The target is the REM-1 domain of a protein kinase C-like protein from the fungus Cochliobolus heterostrophus. The site is a mostly helical surface with a short stretch of loop, and the binder is an antibody Fv.

Target sequence: KYDTPHLGPRIQLMLTQLEFKLSVEKQYKDGIEKMVRLYQMEGDRKSKQDAEAKRIESNQKIQLLKHSLKRYEDLHVD

Starting Fv: VH: QVELVQSGAEVKKPGESLKISCKGSGYNFPYYPIGWVRQAPGKGLEWMGIILPGASLIRYSPSFQGQVTISADKSISTAYLQWSSLKASDTAMYYCATDLQASTGKRYWGQGTLVTVSS VL: DIALTQPASVSGSPGQSITISCTGTSSNIGGNDEVSWYQQHPGKAPKLMIYDVSKRPSGVSNRFSGSKSGNTASLTISGLQAEDEADYYCSSYDDSHSAYVFGGGTKLTVL

In silico complex, binder last:
Amino acid sequence: KYDTPHLGPRIQLMLTQLEFKLSVEKQYKDGIEKMVRLYQMEGDRKSKQDAEAKRIESNQKIQLLKHSLKRYEDLHVD
Amino acid sequence: QVELVQSGAEVKKPGESLKISCKGSGYNFPYYPIGWVRQAPGKGLEWMGIILPGASLIRYSPSFQGQVTISADKSISTAYLQWSSLKASDTAMYYCATDLQASTGKRYWGQGTLVTVSS
Amino acid sequence: DIALTQPASVSGSPGQSITISCTGTSSNIGGNDEVSWYQQHPGKAPKLMIYDVSKRPSGVSNRFSGSKSGNTASLTISGLQAEDEADYYCSSYDDSHSAYVFGGGTKLTVL
């Protein structure tokens, strides 16, 4: 029985990269949430709508990254 | 190491335009909001506004809305504060600052840019 | 109403403890925990000493502590030293104006 040892390290590299991207995107989301909070009393409806759209986009990226992370975690079976 | 480096001191006349800069390094500049703070000579700190460069989202303090323009060029990790027509009352030290609180609880400040507006 | 009120000056002797107050409203200090304290020596940029009411960034002496009660935040400096002589500013997020606000500043004199 032959193992494919180069696949293990490659999967582990992808897990590390995905975890980093997820961490960074969560930090970006926190910045977006701060901006959304700052538009509550501004009266500029366009700015608030733009910030809300960015928040939705960021949440979608986070969910995609979580799905990808889970998929690679399932491949990283001992 | 995180660093904010601001452009040098400026001496201007009323009515002139001015754009000062704040260059960030050592962190992912577009993903963290960066704010501007004014300090008139012998006076306290005043929050002017904030920008999230990656999203191009800007919020001005009500006191400064319409008085200045905040912008950024994320390709060179630089934020800007700009006046179209300076007044003598714009004489102040201007600081940029960013909040990396989520990672370390630290906030970083530029060294300040002194703007002097006199005839 | 977005102004935070600080005493203009306080003084103390080396080794003493002093407290600087910062009074706001229920829309800022009383309504959220985004309360910070900054130290500023002459000619220098402000330095964060306390965030989120009572937390210290790494590298800040444990002689500095923060708290709040109702609409008033407090910065306490124990074991006062000459290098503590500086201006101190509180800041808070004001929910009703959707803006950050600073106090007017307090000049601390050490003897």
């Amino acid at each position: 029985k032959y193992d494919t040892p180069h696949l293990g390290p490659r999967i582990q590299l992808m897990l590390t990269q995905l975890e980093f991207k997820l961490s960074v995107e969560k930090q970006y989301k926190d910045g977006i949430e701060k901006m959304v909070r700052l538009y509550q009393m501004e009266g500029d409806r366009k700015s608030k709508q733009d910030a809300e759209a960015k928040r939705i986009e960021s949440n979608q990226k986070i969910q995609l990254l979580k799905h990808s992370l889970k998929r690679y975690e399932d491949l990283h079976v001992d | 190491q995180v660093e904010l480096v601001q452009s040098g001191a400026e001496v201007k006349k009323p009515g002139e335009s001015l754009k000062i800069s704040c260059k960030g390094s050592g962190y992912n500049f577009p993903y963290y909001p960066i704010g501007w703070v004014r300090q008139a000579p012998g006076k306290g700190l005043e929050w002017m506004g904030i920008i999230l460069p990656g999203a191009s989202l800007i919020r001005y303090s009500p006191s400064f809305q319409g008085q200045v323009t905040i912008s950024a060029d994320k390709s060179i990790s630089t934020a800007y504060l700009q006046w179209s027509s300076l007044k003598a009352s714009d004489t102040a030290m201007y600081y940029c600052a960013t909040d990396l609180q989520a990672s370390t609880g630290k906030r970083y400040w530029g060294q300040g840019t002194l703007v002097t507006v006199s005839s | 109403d977005i102004a935070l009120t600080q005493p203009a000056s306080v003084s103390g002797s080396p080794g003493q403890s002093i407290t600087i107050s910062c009074t706001g409203t229920s829309s800022n200090i009383g309504g959220n925990d985004e309360v910070s304290w900054y130290q500023q020596h002459p000619g220098k940029a402000p330095k964060l000493m306390i965030y989120d009411v009572s937390k210290r960034p790494s590298g800040v002496s444990n002689r500095f502590s923060g708290s709040k009660s109702g609409n008033t935040a407090s910065l306490t400096i124990s074991g006062l030293q000459a290098e503590d002589e500086a201006d101190y500013y509180c800041s808070s997020y004001d929910d009703s104006h959707s803006a950050y606000v600073f106090g007017g500043g307090t000049k601390l004199t050490v003897l």

Residues are numbered sequentially along each chain, not by an antibody convention. Target V24, Y28, G31, I32, M35 and L38 form a largely nonpolar stripe, bordered by Q27, K34 and R37 and followed by a loop containing Y39, Q40 and M41. All structures and outcomes here are computed predictions, untested by experiment. Each mutant is made from, and compared with, the best design so far, called the parent sequence.

The first mutant is heavy-chain P33K+I58F. The proline, in CDR-H1, rests on target G31, while the isoleucine, in CDR-H2, hydrogen-bonds through its backbone to target Y39. The result is a large predicted loss. The lysine finds no steady partner, the phenylalanine only grazes the target, and the Fv shifts position. A charge may be poorly suited to the nonpolar stripe, though either change could be responsible.

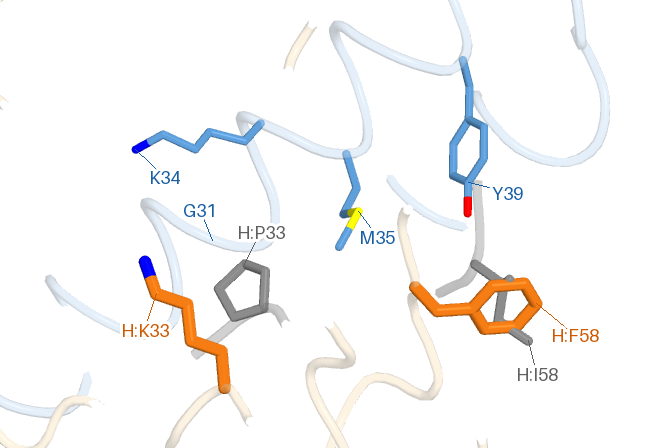
Heavy-chain P33K+I58F is shown with old side chains in gray, new ones in orange, and target G31, K34, M35 and Y39 in blue. These views use one predicted model apiece and draw its polar contacts as dashes; the text follows the consensus of the predictions, so the two can differ.

Next, heavy-chain N28P joins light-chain E34S+D95S. The asparagine brushes target V24, and both acids form salt bridges with target R37. The modelled interaction is about as strong as before, and the parent sequence stays. The proline settles against target V24, light-chain S34 hydrogen-bonds to target R37, and light-chain S95 makes no lasting contact. The salt bridges seem dispensable, unless the proline compensates for them.

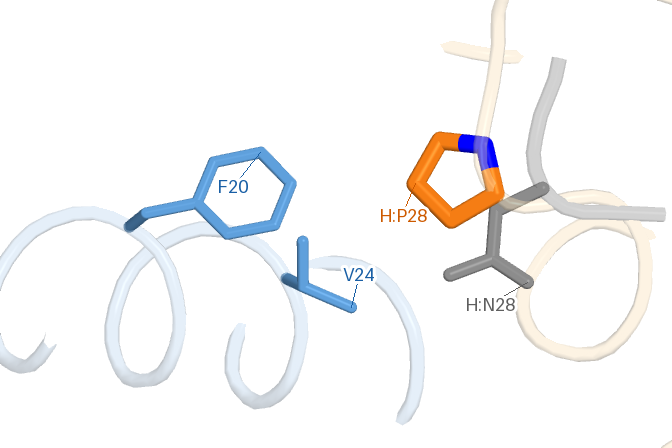
Heavy-chain N28P is shown with target F20 and V24.

Heavy-chain Y32F+G54F comes with light-chain Y93F. All the old residues make hydrogen bonds: the heavy-chain tyrosine to target Q27, the glycine backbone to target Y28, and the light-chain tyrosine to the backbone of target R37. There is a slight predicted gain, and this becomes the parent sequence. Those bonds disappear, and the phenylalanines lie against target Q27, Y28, and R37 with L38, respectively. Nonpolar contact may make up for polar bonds that must compete with water.

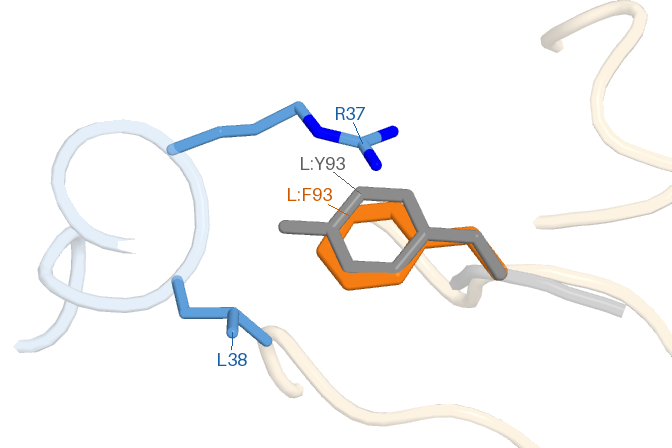
Light-chain Y93F is shown beside target R37 and L38.

Heavy-chain P33L+A102S replaces the proline over target G31 and a CDR-H3 alanine with no steady contact. This mutant is a better predicted binder, and both changes are carried forward. The leucine reaches target K34 and M35 as well as G31, while the serine stays unengaged. Glycine leaves room on a helix surface, and a leucine filling that room is the likelier explanation, although the changes are not separated.

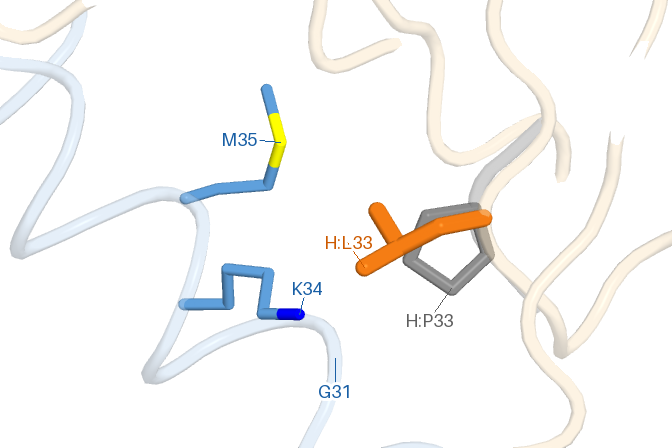
Heavy-chain P33L is shown with target G31, K34 and M35.

In light-chain N28D+E34Y+A99V, only the old glutamate touches the target, now lightly at K34. The modelled interface deteriorates. The tyrosine merely skims target R37, and the other new residues find no partner. Heavy-chain R59 also trades a salt bridge with target D44 for one with target E42. These contacts offer no clear cause.

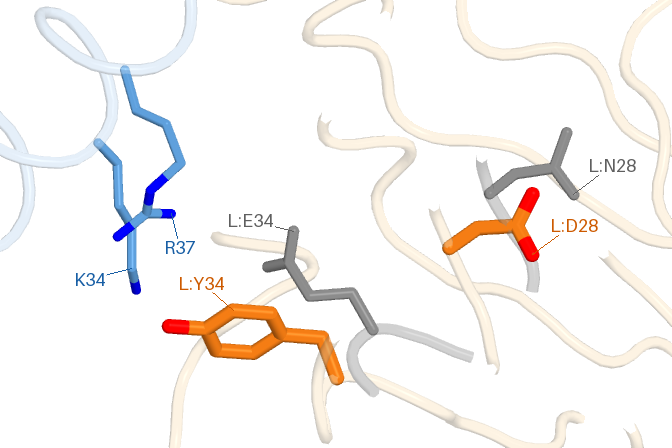
Light-chain N28D+E34Y is shown with target K34 and R37.

Light-chain N32D+E34Y replaces the same loosely engaged glutamate, along with a CDR-L1 asparagine that has no steady contact. Predicted binding is essentially unchanged, so neither change is kept. The aspartate forms a salt bridge with target R37 and the tyrosine leans on that arginine, but heavy-chain D99 comes close to the like charge of target D30. These effects may cancel.

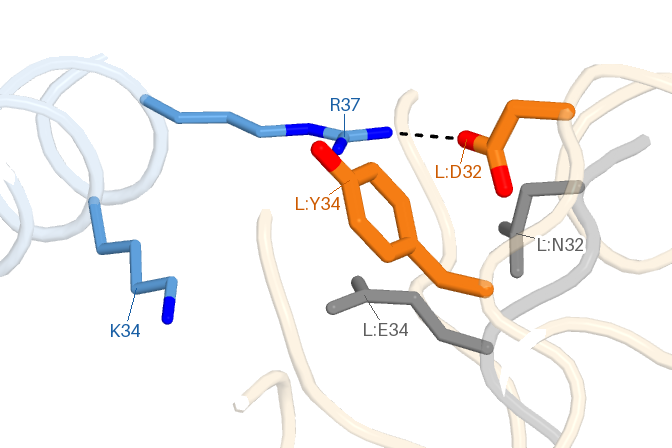
Light-chain N32D+E34Y appears alongside target K34 and R37.

Heavy-chain T104N+R107D alters CDR-H3 residues that have no stable hold on the target. By the model, this mutant is slightly more likely to bind, and it becomes the parent sequence. Neither new residue engages the target, so direct contacts do not explain the result. An effect on loop shape or overall charge is possible.

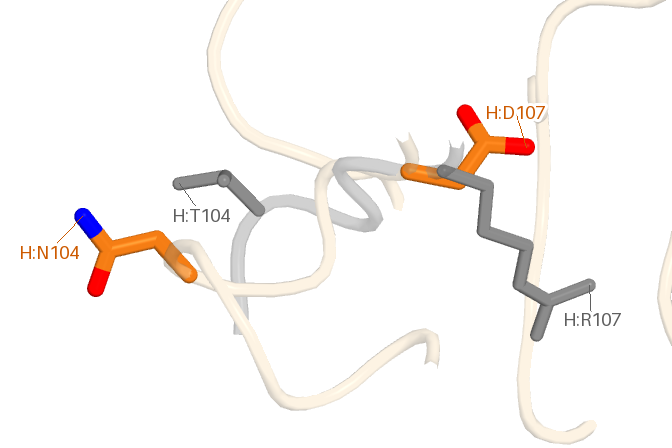
Heavy-chain T104N+R107D is shown with no target residue near enough to draw.

Heavy-chain Y31L+F32T removes neighbouring rings in CDR-H1, the first lying on target V24 and Y28, the second on target Q27. The modelled interaction gets weaker. The leucine keeps the tyrosine's partners, and the threonine hydrogen-bonds to target Q27. Leucine may cover this patch less well than a flat ring, but the threonine could also contribute.

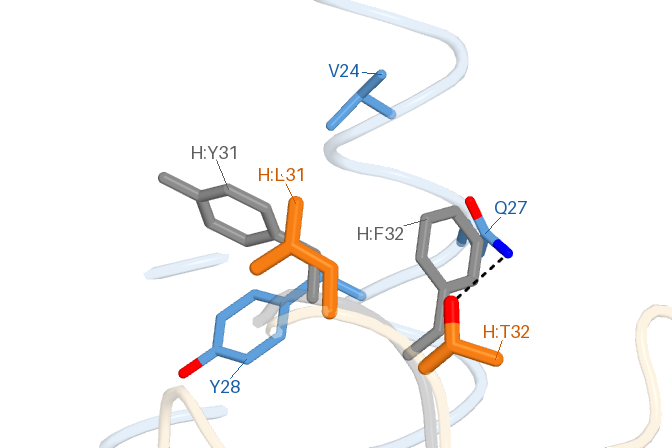
Heavy-chain Y31L+F32T is shown with target V24, Q27 and Y28.

Heavy-chain L52N is paired with light-chain S96R. The CDR-H2 leucine nestles among target Y28, G31, I32 and M35, whereas the CDR-L3 serine just reaches target M41. The mutant is a far poorer predicted binder. The asparagine retains only glancing contacts, and the arginine has no steady partner. A shorter, polar side chain in the middle of the nonpolar stripe probably does most of the damage.

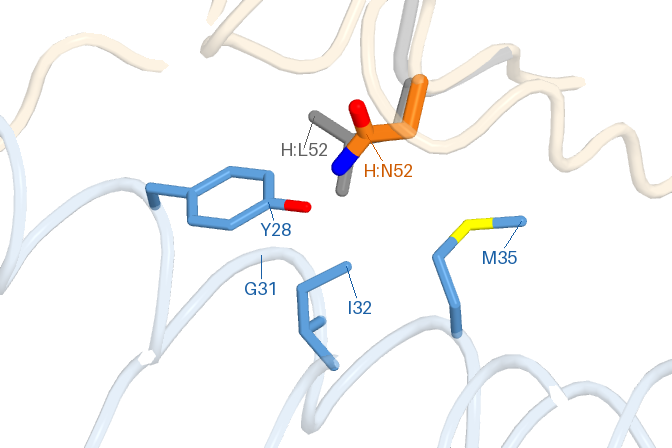
Heavy-chain L52N is shown with target Y28, G31, I32 and M35.

Heavy-chain F32Y restores the hydroxyl on the ring beside target Q27, while light-chain G31D replaces a glycine with no lasting contact. The prediction hardly moves, and the parent sequence is retained. The tyrosine still rests on target Q27 and the aspartate stays free, suggesting that this hydroxyl matters little.

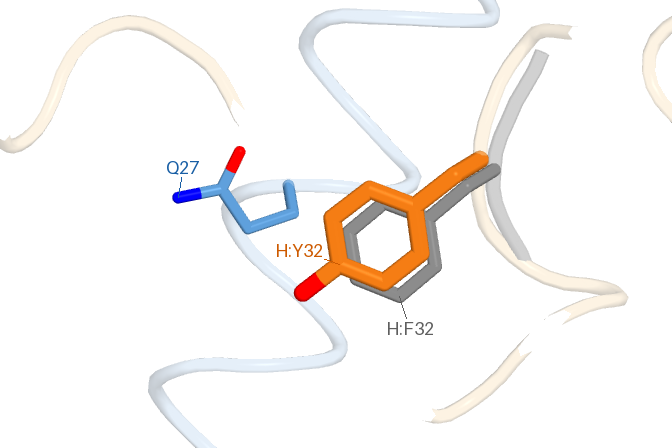
Heavy-chain F32Y is shown beside target Q27.

Heavy-chain N28P+L33P+F54G changes an asparagine grazing target F20 and V24, the leucine spanning target G31, K34 and M35, and the ring on target Y28. A predicted loss follows. Heavy-chain P28 meets target V24 and the glycine regains its backbone bond to target Y28, but heavy-chain P33 covers only target G31. Losing the leucine's reach is a plausible cause.

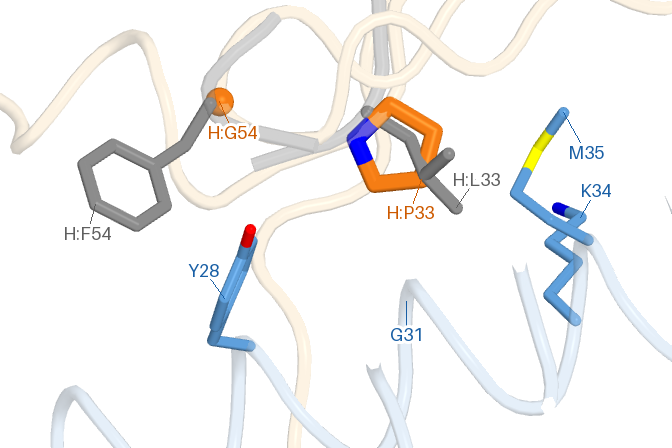
Heavy-chain L33P+F54G is shown with target Y28, G31, K34 and M35.

Heavy-chain F54G with light-chain F93Y reverts the ring on target Y28 and the ring on target R37 and L38. The modelled interface is about as good as before, and the parent sequence stands. Both restored residues recover their original hydrogen bonds. Polar and nonpolar contacts appear roughly interchangeable here, which points further toward heavy-chain L33P in the previous mutant.

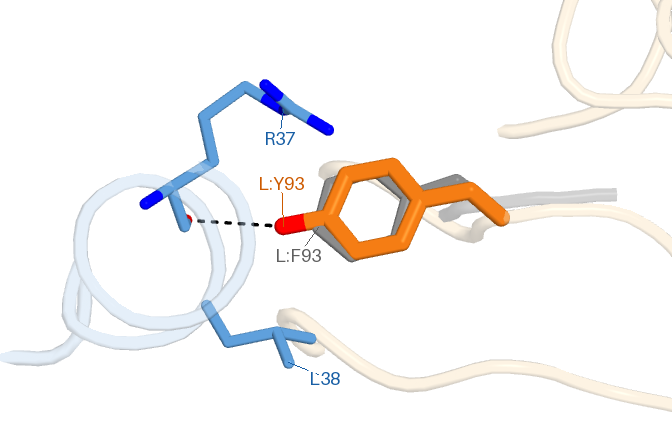
Light-chain F93Y is shown with target R37 and L38.

Heavy-chain L33P now accompanies light-chain E34S+F93Y. In the parent sequence, the leucine covers target G31, K34 and M35, the glutamate forms a salt bridge with target R37, and the phenylalanine touches target R37 and L38. The modelled interaction gets much weaker. The proline reaches only target G31, while the serine and tyrosine hydrogen-bond to target R37. Both light-chain changes have appeared in neutral mutants, so the proline is the leading suspect, perhaps aggravated by the combination.

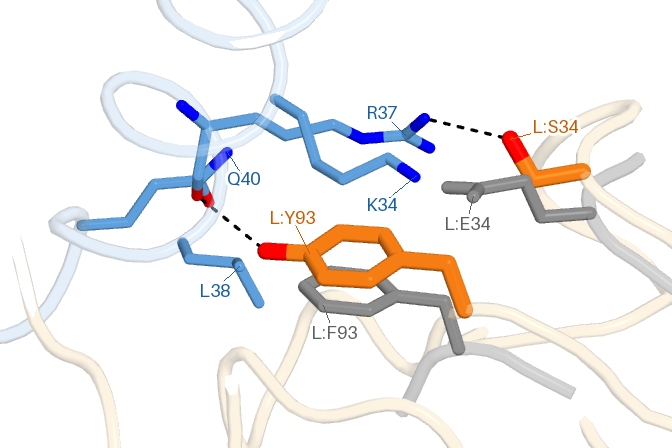
Light-chain E34S+F93Y is shown with target K34, R37, L38 and Q40.

Heavy-chain I50W+R59M lies in CDR-H2. The isoleucine touches target M35; the arginine runs along target L38 and Y39, bonds to the backbone of that leucine, and pairs with target D44. This mutant is far less likely to bind, by the model. The tryptophan meets target L38 instead of M35, the methionine keeps only nonpolar contacts, and heavy-chain L33 leaves target G31. The bulky ring may disturb the fit, or the arginine's polar bonds may be missed.

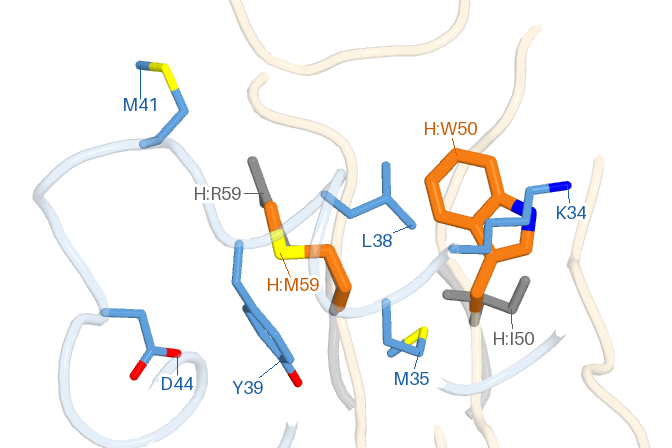
Heavy-chain I50W+R59M is shown with target residues including M35, L38, Y39 and D44.

Heavy-chain F54Y and light-chain S98D alter the ring on target Y28 and the serine against target M41. Together they give a poorer predicted binder. The tyrosine stays on target Y28, the aspartate contacts target Q40 instead, and light-chain D95 loses its salt bridge to target R37. A charge may sit badly near the methionine, though the added hydroxyl cannot be ruled out.

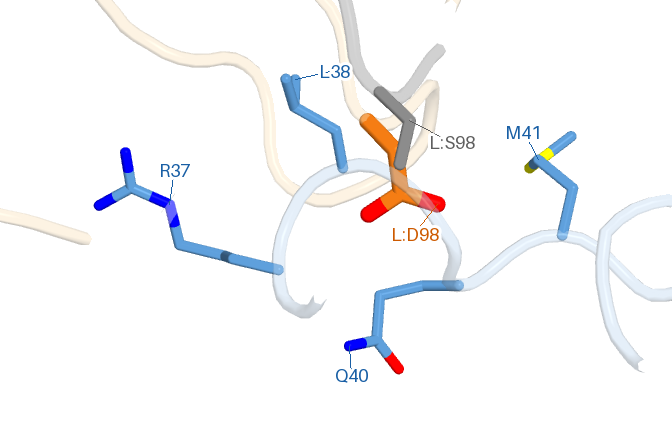
Light-chain S98D is shown with target R37, L38, Q40 and M41.

Heavy-chain Y31F+F32S returns to the tyrosine on target V24 and Y28 and the phenylalanine on target Q27. Predicted binding holds level, and the changes are not adopted. The new ring keeps the tyrosine's partners, and the serine hydrogen-bonds to target Q27. Set beside heavy-chain Y31L+F32T, this suggests that a ring matters more at heavy-chain position 31 than at 32.

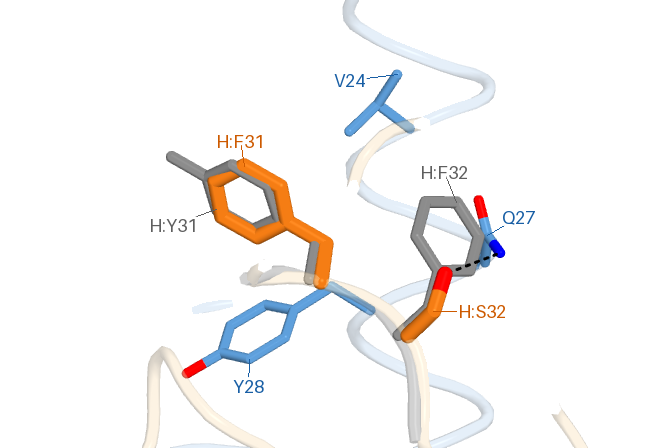
Heavy-chain Y31F+F32S is shown with target V24, Q27 and Y28.

Heavy-chain P30L+F54G replaces a CDR-H1 proline without steady contact and the ring against target Y28. The model predicts a loss. The leucine only brushes target Y28, to which the glycine backbone bonds again. Since that glycine is tolerated in another mutant, the proline may help by holding its loop in shape.

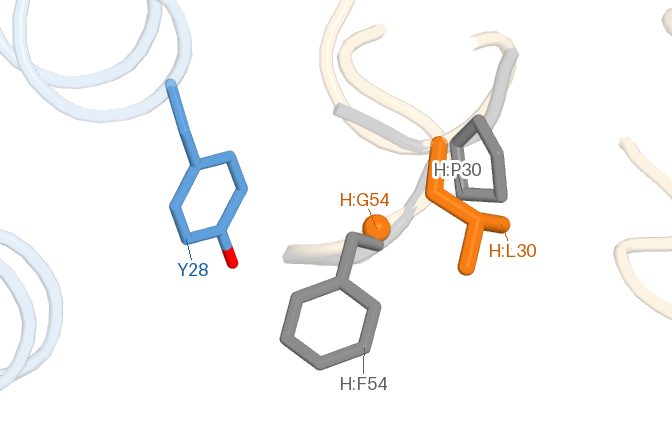
Heavy-chain P30L+F54G is shown with target Y28.

Heavy-chain R59W with light-chain E34Q removes the arginine that engages target L38, Y39 and D44 and the glutamate paired with target R37. The modelled interaction is little altered, leaving the parent sequence in place. The tryptophan lies on target L38 and Y39, and the glutamine scarcely reaches target R37. The arginine's polar bonds thus seem replaceable, at least by a large ring, making heavy-chain I50W the likelier problem in I50W+R59M.

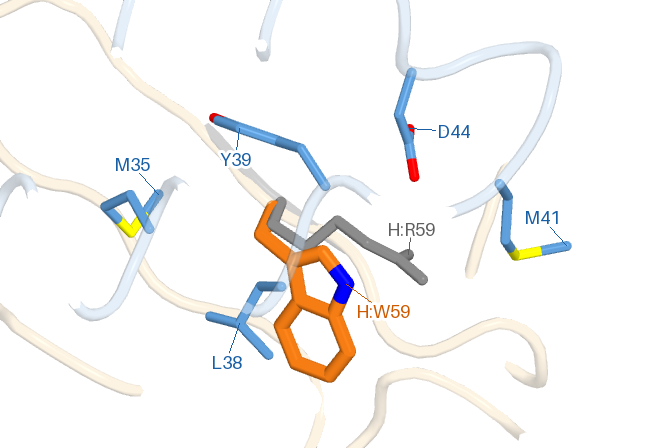
Heavy-chain R59W is shown with target M35, L38, Y39, M41 and D44.

The best design overall carries heavy-chain Y32F+P33L+G54F+A102S+T104N+R107D and light-chain Y93F. It is a far better predicted binder than the start, and its interface is modelled with confidence.

Final Fv: VH: QVELVQSGAEVKKPGESLKISCKGSGYNFPYFLIGWVRQAPGKGLEWMGIILPFASLIRYSPSFQGQVTISADKSISTAYLQWSSLKASDTAMYYCATDLQSSNGKDYWGQGTLVTVSS VL: DIALTQPASVSGSPGQSITISCTGTSSNIGGNDEVSWYQQHPGKAPKLMIYDVSKRPSGVSNRFSGSKSGNTASLTISGLQAEDEADYYCSSFDDSHSAYVFGGGTKLTVL

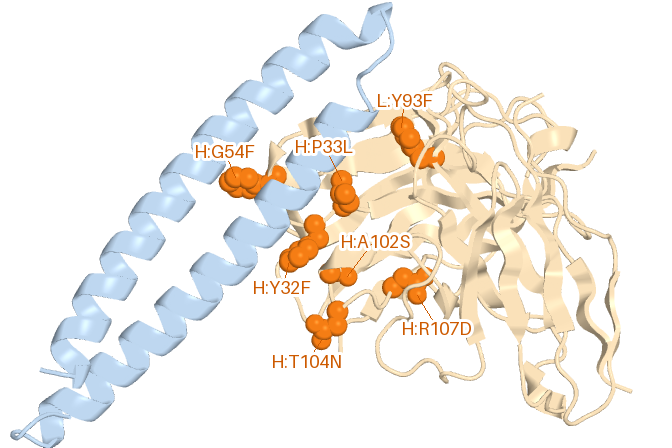
The final complex is shown with the target in pale blue, the binder in pale orange, and side chains that differ from the start as orange spheres.

Against this target, the predictions favor close nonpolar coverage of the helical stripe, although each position's role is inferred from combined changes. The core appears to be heavy-chain L33 and L52 around target G31 and M35, with the moderately sized heavy-chain I50 alongside. An aromatic ring at heavy-chain position 31 suits target V24 and Y28, while arginine or tryptophan at heavy-chain position 59 covers target L38 and Y39. There is more freedom at heavy-chain position 32, between glycine and phenylalanine at heavy-chain 54, and between tyrosine and phenylalanine at light-chain 93. Salt bridges to target R37 bring no consistent predicted advantage.

In the heavy chain, the predictions argue against lysine or proline at 33, a small polar residue at 52, a bulky ring at 50 and, more tentatively, leucine at 30 or 31. In the light chain, an acid at 98, beside target M41, may also be best avoided.